Q: What chemical problem does this site pose for a binder?

A: The target is a cupin from a Rhodospirillales bacterium, and the site is mostly loops, where glycines and prolines lie among charged residues. A binder must fit an uneven surface while giving partners to the polar groups it covers. Structures and outcomes here are all computed, and none is measured.

Q: The target sequence is: MIGDFNEIDIEGGWETPEGYPPTVGSKILSGGLDEANRTGRCTLLMRYLPGTDDPRVLSHDFFEEVWVLDGEMDWLDADGGIVQHIPKNSYVCRPPHVPHGPFRSKTGCLILVNFYYADEGE

The starting binder, a nanobody, is: QVQLQESGGGLVQPGGSLRLSCSASGSISSIYSVGWYRQALGKQRELVANIFSDGRIIYIDSVKGRFTISRDNAKNMVYLQMNSLKPEDTAVYFCNAFKVKDEYSGSGSNYWGQGTQVTVSS

This is the structural model for those sequences.
């Protein structure tokens, strides 16, 4: 029910988002994006299994906020070198069109993700 | 497009062994990883084992030490050797291939076989 506390099962029920490696799972907690109309917001959990390797460099036209709730990940350069180690309790807000990735997670991680289109200049 | 076909499932007693095979055909030149997933009745599909193009392998904790993933690149085959089988390993096992079209476009695709039933009777 919207507006109530909900107990989230982090042990199962994960679905791999379209285009992601199968070691990545997600759960939509609330909302959704309408990319065609550039509206909406979505809050989701993402779970990376230990050893996950996502070689993609991503860019999108909405804001992305990420909080690392558990575990860790590494941001990699094109040659596979570690640009930044990203431990538990790391946070980032990525404005639209900022490229990000590739990522790897040696131990796996759980992250809270918020996607949204913001009002311009307001 | 990638076509995947599993074989090797069956009925086995606890403690027994099975070897699953997966043949891949079609547009296989850009496959980034291949792996095995399983879906028990009433459950969502979960990772079992994955092998990346660079040879790295991951397993879920519940199968480590019991299951071994391997591949034969000359034959485009992926195998899952399952030893010390337990009733909780009962599921339909699916072969997966993850293909990256262009890492800078953020495109990735998952391909699945039709699955093979593994039943471990207690």
């Amino acid at each position: 029910m919207i507006g109530d506390f909900n107990e989230i099962d982090i042990e199962g029920g994960w679905e791999t988002p379209e285009g992601y490696p199968p070691t990545v799972g997600s759960k939509i907690l609330s909302g959704g994006l309408d990319e065609a109309n550039r509206t909406g917001r979505c809050t989701l959990l993402m779970r990376y299994l230990p050893g996950t390797d996502d070689p993609r460099v991503l860019s999108h036209d909405f804001f992305e906020e990420v909080w690392v709730l558990d575990g860790e990940m590494d941001w990699l350069d094109a040659d596979g070198g570690i640009v930044q180690h990203i431990p538990k309790n790391s946070y980032v807000c990525r404005p639209p069109h900022v490229p990000h990735g590739p990522f790897r997670s040696k131990t796996g991680c759980l992250i809270l993700v918020n996607f949204y289109y913001a009002d311009e200049g307001e | 497009q990638v076509q995947l076909q599993e074989s090797g499932g069956g009925l086995v007693q606890p403690g027994g062994s099975l070897r699953l095979s997966c043949s891949a055909s079609g547009s296989i030149s850009s496959i980034y990883s291949v792996g095995w997933y399983r879906q028990a009745l009433g459950k969502q599909r979960e990772l079992v084992a994955n092998i990346f193009s660079d040879g790295r392998i991951i397993y879920i904790d519940s199968v480590k030490g019991r299951f071994t993933i391997s591949r034969d690149n000359a034959k485009n085959m992926v195998y899952l050797q399952m030893n010390s089988l337990k009733p909780e390993d009962t599921a339909v096992y699916f072969c997966n291939a993850f293909k990256v079209k262009d890492e800078y476009s953020g495109s990735g695709s998952n391909y699945w076989g039709q699955g093979t039933q593994v039943t471990v009777s207690s």

Both are numbered sequentially, with no antibody scheme. If I can only afford substitutions that improve binding, does F98Y in CDR3 qualify?

A: It qualifies; predicted binding goes up by a large margin. The binder's F98 lies against the target's G19, Y20, P21 and P22. Tyrosine still packs on that loop at Y20 and P21, reaches P55, and hydrogen-bonds to the target's G19 backbone and R56. The added hydroxyl probably anchors the ring between these loops. This becomes the working design.

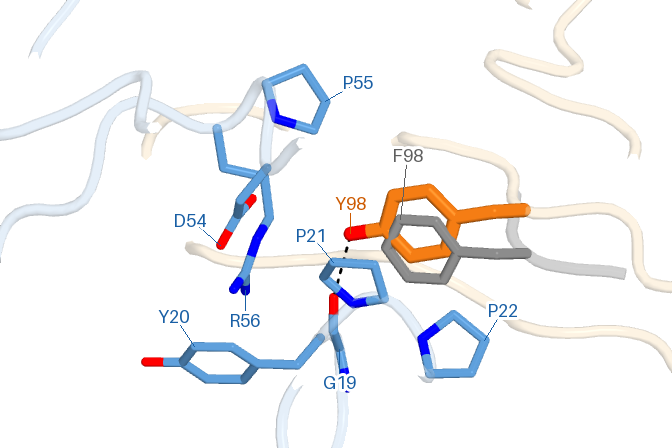
F98Y beside the target's G19, Y20, P21, P55 and R56, with the old side chain gray, the new one orange and target residues blue. The close-ups each come from a single predicted structure, whose polar contacts are dashed; some don't hold up in repeat predictions, and the text doesn't count them.

Q: Does Y32S in CDR1 give the target a stronger partner than the working design?

A: No, a weaker one is predicted. The binder's Y32 hydrogen-bonds to the target's D53 and packs against D53 and P55, whereas serine only grazes P55. It has a hydroxyl too, but apparently lacks the reach. Y32 stays.

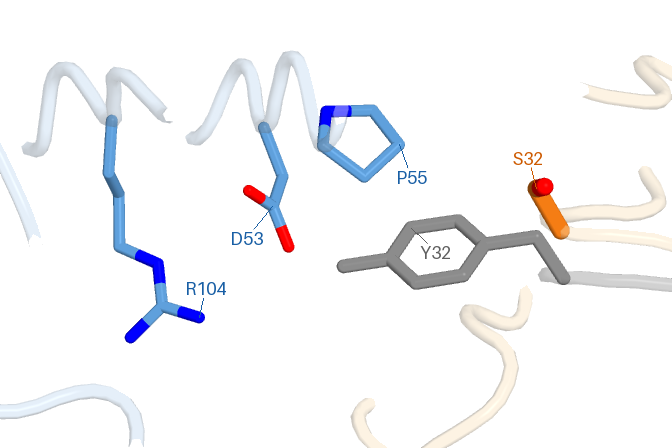
Y32S with the target's D53, P55 and R104.

Q: What is the net effect of S107P in CDR3?

A: A large net loss in predicted binding. Serine and proline alike only brush the target's G19 and R56. Elsewhere some contacts form, while the binder's Q44 loses its hydrogen bond to the target's W14 backbone. These shifts do not clearly explain the loss; proline may restrict the loop unfavorably. S107 stays.

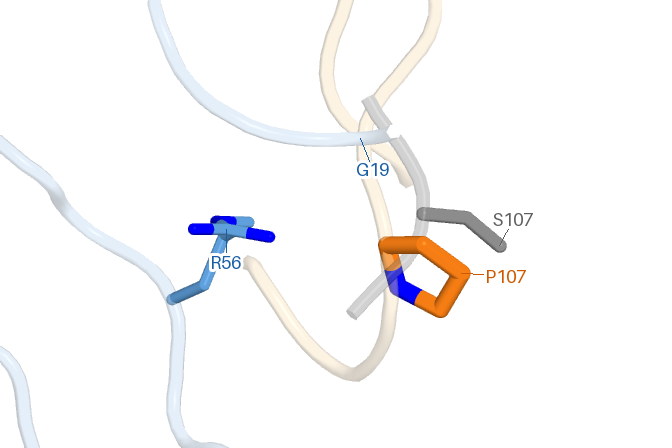
S107P with the target's G19 and R56.

Q: In which direction do Y98W, Y104V and G106P, together in CDR3, push binding?

A: Sharply downward, in the prediction. Tryptophan hydrogen-bonds to the target's G19 and Y20 backbone but merely packs on its R56. The binder's position 104 stops packing on the target's V57, and 106 loses its backbone hydrogen bond to the target's R56. This design cannot apportion the blame, and none of the substitutions is kept.

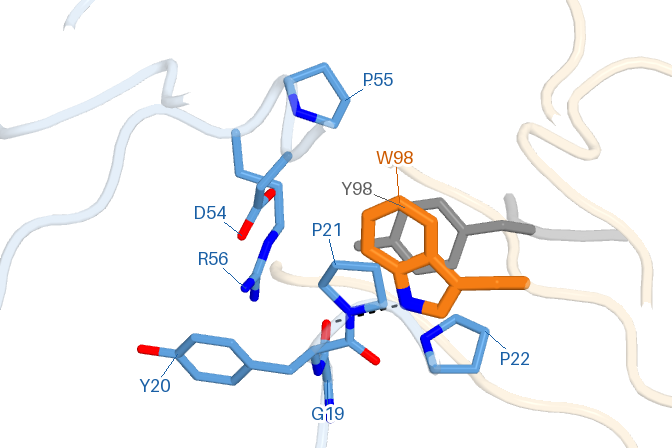
Y98W with the target's G19, Y20, P21, P22, P55 and R56.

Q: Does N96I, at the base of CDR3, make this a weaker binder?

A: Yes, much weaker by prediction. Asparagine hardly meets the target's P22, and isoleucine packs against it. However, the binder's W112 loses its own contact with P22, and its Q44 loses the bond to the target's W14. The branched side chain may displace a useful neighbor, so N96 stays.

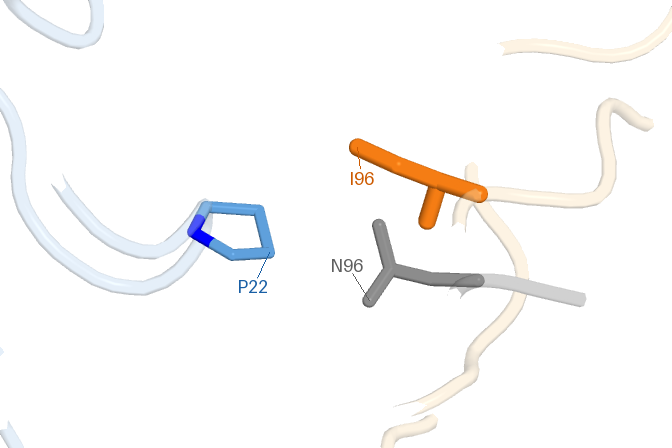
N96I with the target's P22.

Q: Could Y32V cost the binder some of its grip?

A: Yes, the modelled grip loosens greatly. Valine still packs on the target's P55 but gives up tyrosine's hydrogen bond and packing with D53. CDR2 picks up contacts with the target's P50, G51 and T52, which evidently do not compensate. Y32 is retained.

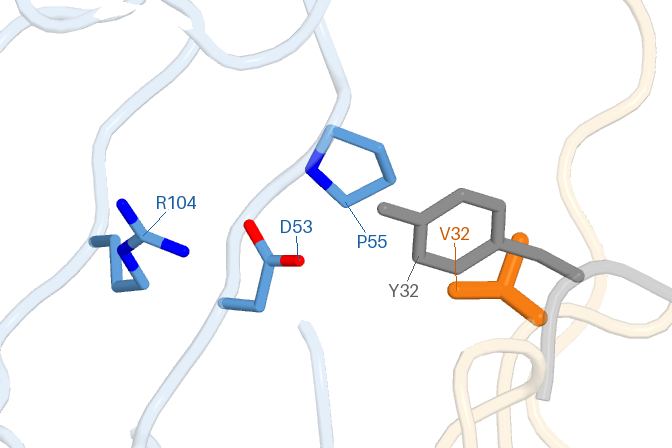
Y32V with the target's D53, P55 and R104.

Q: Does Y98W alone qualify as an improvement?

A: It doesn't; predicted binding goes down. Tryptophan packs more widely than tyrosine, adding the target's P22 and D54, and hydrogen-bonds to the G19 and Y20 backbone. Yet the hydrogen bond to the target's R56 disappears. Tyrosine's shape and hydroxyl placement seem to matter more than extra surface, and Y98 stays.

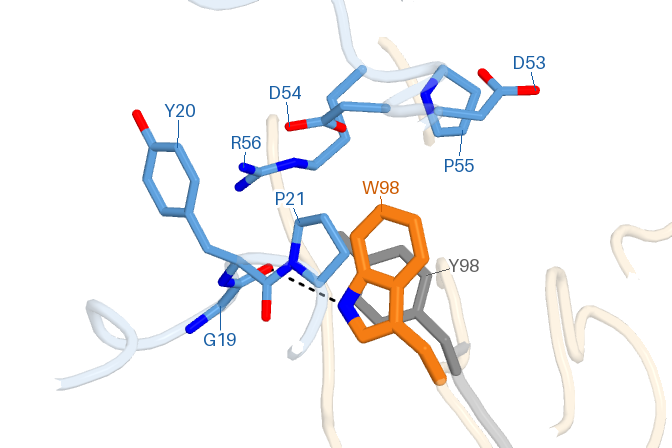
Y98W with the target's G19, Y20, P21, D54, P55 and R56.

Q: Does I58Q in CDR2 give the target a stronger partner?

A: Yes, a stronger one is predicted. Isoleucine only skims the target's G51, while glutamine packs against it and hydrogen-bonds to its backbone. Glycine offers no side chain for a hydrophobic partner, so an amide that can meet its backbone plausibly suits it better. Q58 joins the working design.

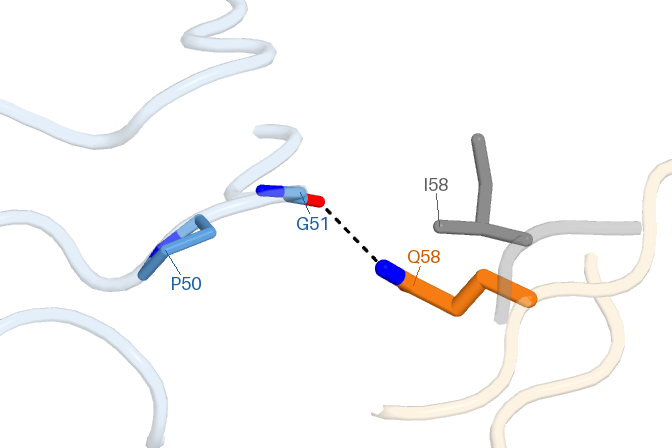
I58Q with the target's P50 and G51.

Q: What is the net effect of going back with Y98F?

A: A net loss in computed binding. Phenylalanine preserves the packing on the target's G19, Y20, P21 and P55, but cannot hydrogen-bond to its G19 backbone or R56. The binder's L47 also leaves the target's T23. The side chains differ only by the hydroxyl, which points to that group's value. Y98 remains.

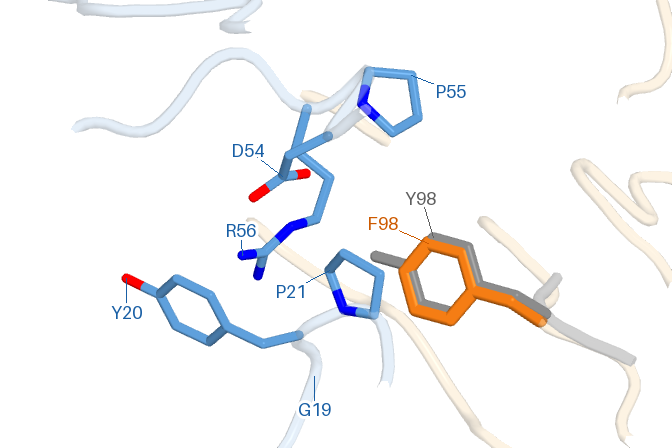
Y98F with the target's G19, Y20, P21, P55 and R56.

Q: Which way does Y104G push binding?

A: Nowhere; predicted binding stays about level. In the current working design, the binder's Y104 has no lasting contact with the target, and glycine only grazes the target's V57. The ring seems dispensable, but removing it brings no clear benefit, so the working design is unchanged.

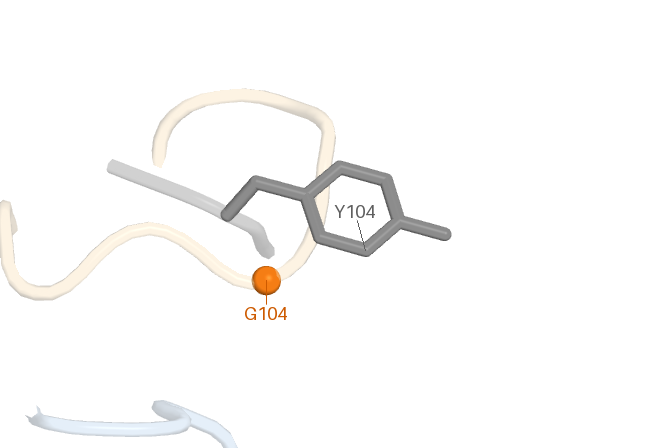
Y104G, with no target residue near enough to be drawn.

Q: Does R56E, in the binder's CDR2, weaken binding?

A: Yes, the predicted weakening is large. The binder's R56 forms a salt bridge with the target's D53, although it also sits near the target's positive R104. Glutamate might seem suited to R104, but it makes no stable contact and would bring a like charge toward D53. The salt bridge appears to outweigh any repulsion, and arginine stays.

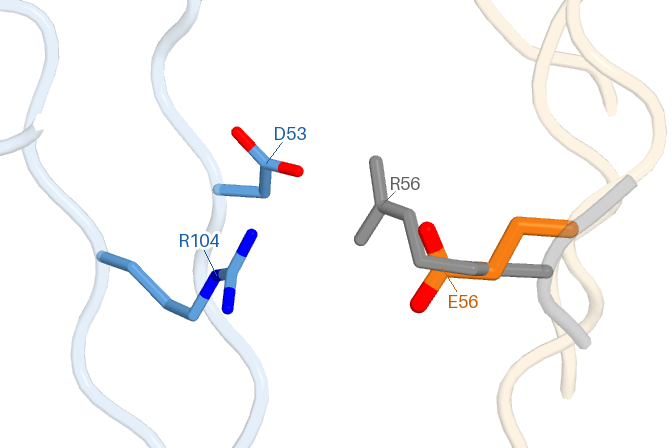
The binder's R56E with the target's D53 and R104.

Q: Could Y98I cost the binder some grip?

A: Yes, the predicted grip loosens greatly, and the binder adopts a different pose. Tyrosine's hydrogen bonds and its packing around the target's G19 to P21 are gone, and isoleucine lies against the target's V57 and P99 instead. This suggests that an aromatic ring here helps set the binder's placement. Y98 is kept.

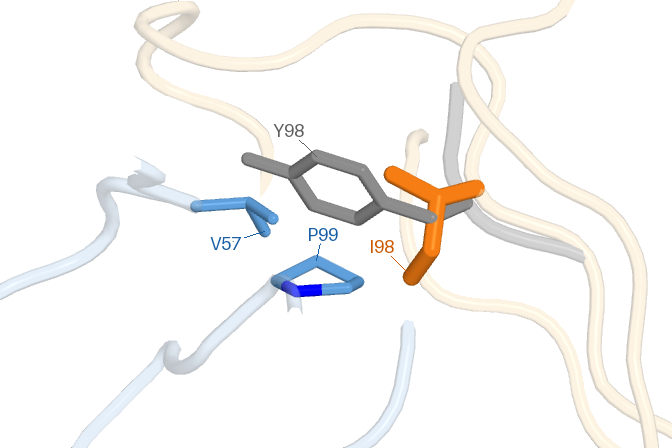
Y98I with the target's V57 and P99, the old binder laid onto the new pose.

Q: Does the binder substitution R56Y qualify as an improvement?

A: It doesn't; predicted binding falls steeply. No reliable pose emerges, so tyrosine's contacts cannot be described. Like glutamate, it lacks the positive charge that pairs with the target's D53, which is the likeliest shared cause. The binder keeps R56.

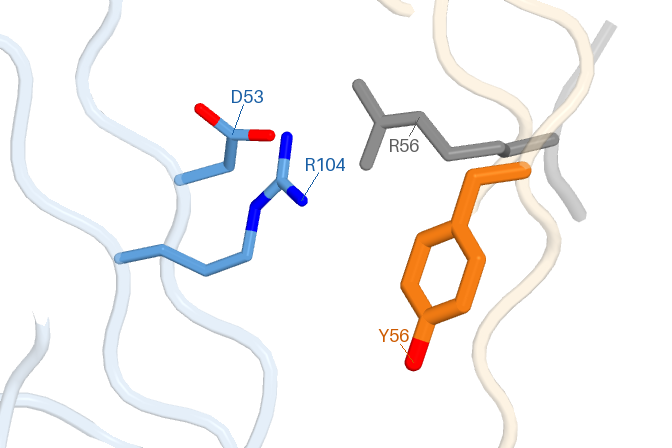
The binder's R56Y with the target's D53 and R104.

Q: Does N110I in CDR3 give the target a stronger partner?

A: No, a far weaker one is predicted. Asparagine hydrogen-bonds to the target's Y20 backbone and packs on P22. Isoleucine keeps only the packing, probably leaving that backbone group without a partner. An added contact between the binder's Y98 and the target's P22 does not make up for it, and N110 stays.

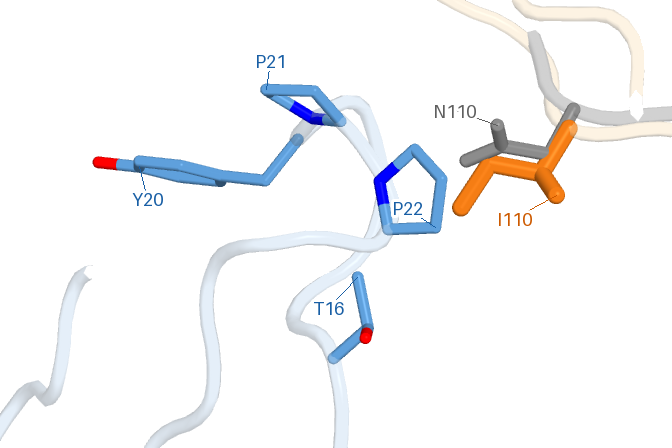
N110I with the target's T16, Y20, P21 and P22.

Q: What is the net effect of Y32T?

A: A large net loss in modelled binding. Threonine packs on the target's P55 but, like serine, fails to reach D53 despite its hydroxyl. The binder's Q58 also loses its hydrogen bond to the target's G51, and its Y98 comes off P55, so Y32 may help seat its neighbors. It stays.

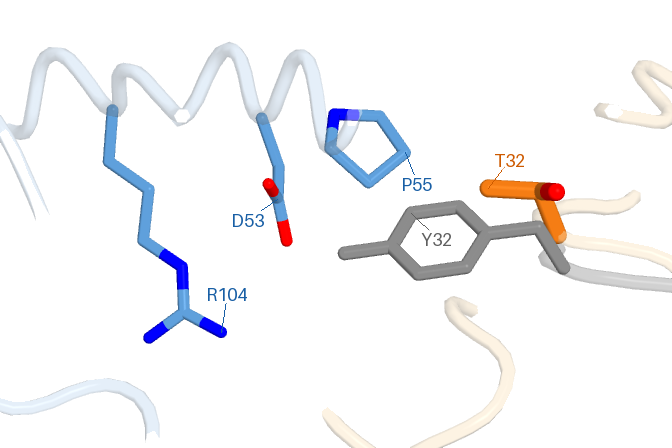
Y32T with the target's D53, P55 and R104.

Q: In which direction does Y32V push binding now that Q58 is present?

A: Far downward again, by prediction. Valine retains the contact with the target's P55 and loses those with D53. Serine, threonine and valine all suggest that this position needs tyrosine's length to carry a hydrogen-bond donor to the aspartate. The working design is unchanged.

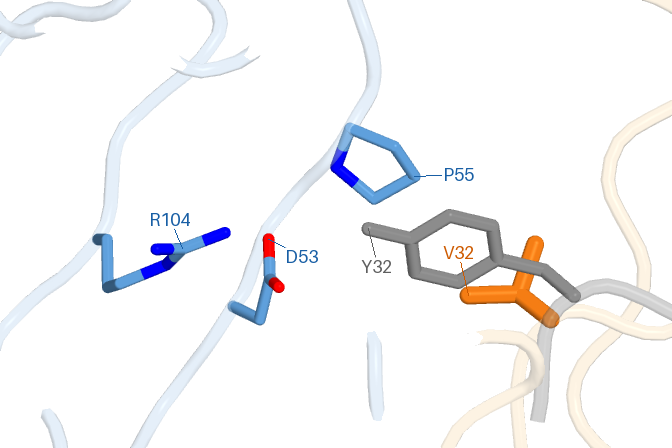
Y32V with the target's D53, P55 and R104.

Q: Do Y104G, G106E and G108P, together in CDR3, make this a weaker binder?

A: No, a stronger one is predicted. None of the new residues holds a steady target contact. The backbone hydrogen bond from position 106 to the target's R56 is lost, as is that from the binder's Q44 to the target's G13. However, the binder's K101 gains a salt bridge with the target's E18, and its S109 packs on G19. A reshaped loop may be responsible. Y104G alone made no clear difference, and no single substitution can take the credit. All three enter the working design.

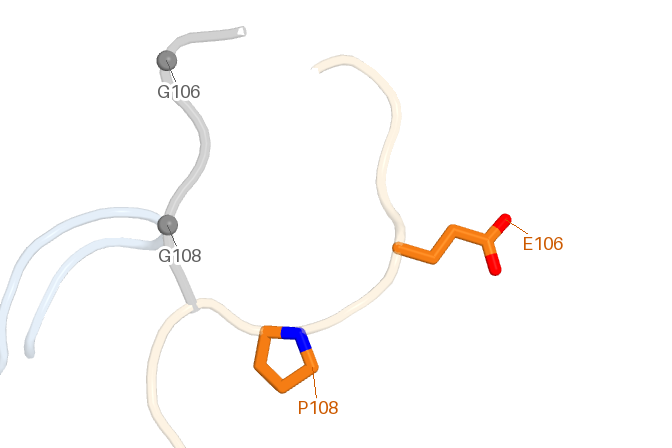
G106E and G108P, with the old binder laid onto the new pose and no target residue near enough to be drawn.

Q: Could Y98F cost some grip in this altered loop?

A: Yes, the predicted grip loosens greatly. Phenylalanine still packs on the target's Y20 and P21, but loses the hydrogen bond to the G19 backbone and the packing on G19 and P55. The binder's K101 also loses its salt bridge to the target's E18. The hydroxyl may therefore help hold the surrounding loop in place, and Y98 stays.

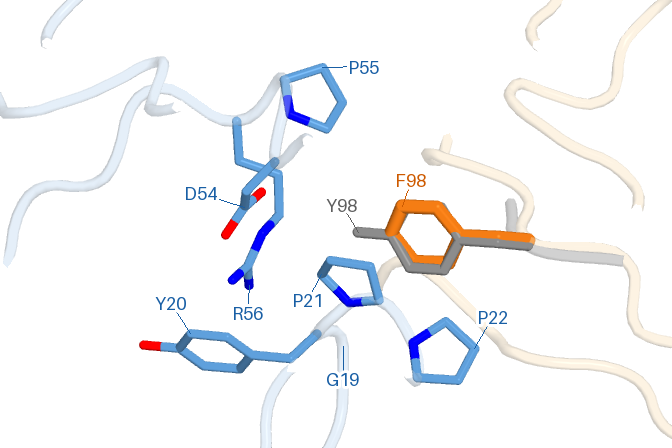
Y98F with the target's G19, Y20, P21 and P55.

Q: Which design is best overall?

A: The one carrying I58Q, F98Y, Y104G, G106E and G108P. It is predicted to bind far better than the start, with a confidently modelled interface.

Its sequence is: QVQLQESGGGLVQPGGSLRLSCSASGSISSIYSVGWYRQALGKQRELVANIFSDGRIQYIDSVKGRFTISRDNAKNMVYLQMNSLKPEDTAVYFCNAYKVKDEGSESPSNYWGQGTQVTVSS

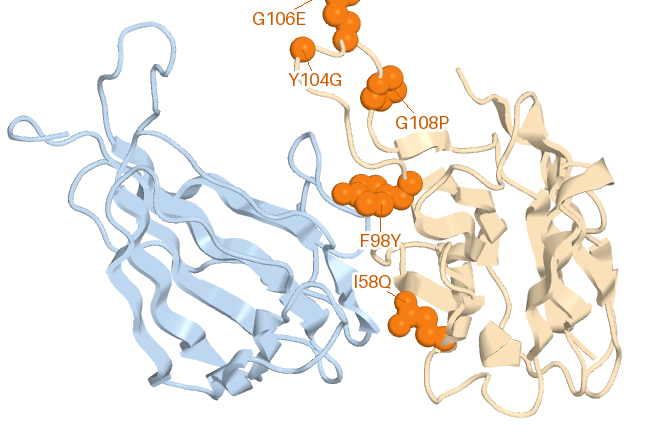
The whole final complex, with the target pale blue, the binder pale orange and side chains that differ from the start as orange spheres.

Q: What does this target want from a binder?

A: The predictions favor packing combined with well-placed polar groups. Along the target's G19 to P22 loop, they favor tyrosine at binder position 98 and asparagine at 110, each hydrogen-bonding to backbone. The binder's Y37 and W112 also pack on P22, and its K101 pairs with the target's E18, though these positions are not varied.

Around the target's D53, they favor the long tyrosine at binder position 32 and the positive arginine at 56, with glutamine at 58 meeting the target's G51 backbone. The binder's 104 to 108 stretch seems to act through its shape: the combined G104, E106 and P108 are favored, while proline at 107 is not.

The predictions disfavor shortening Y32, removing the charge from the binder's R56, and replacing Y98 with phenylalanine, tryptophan or isoleucine. They also disfavor isoleucine in place of N96 or N110, where a more hydrophobic contact with the target's P22 comes at the expense of other interactions.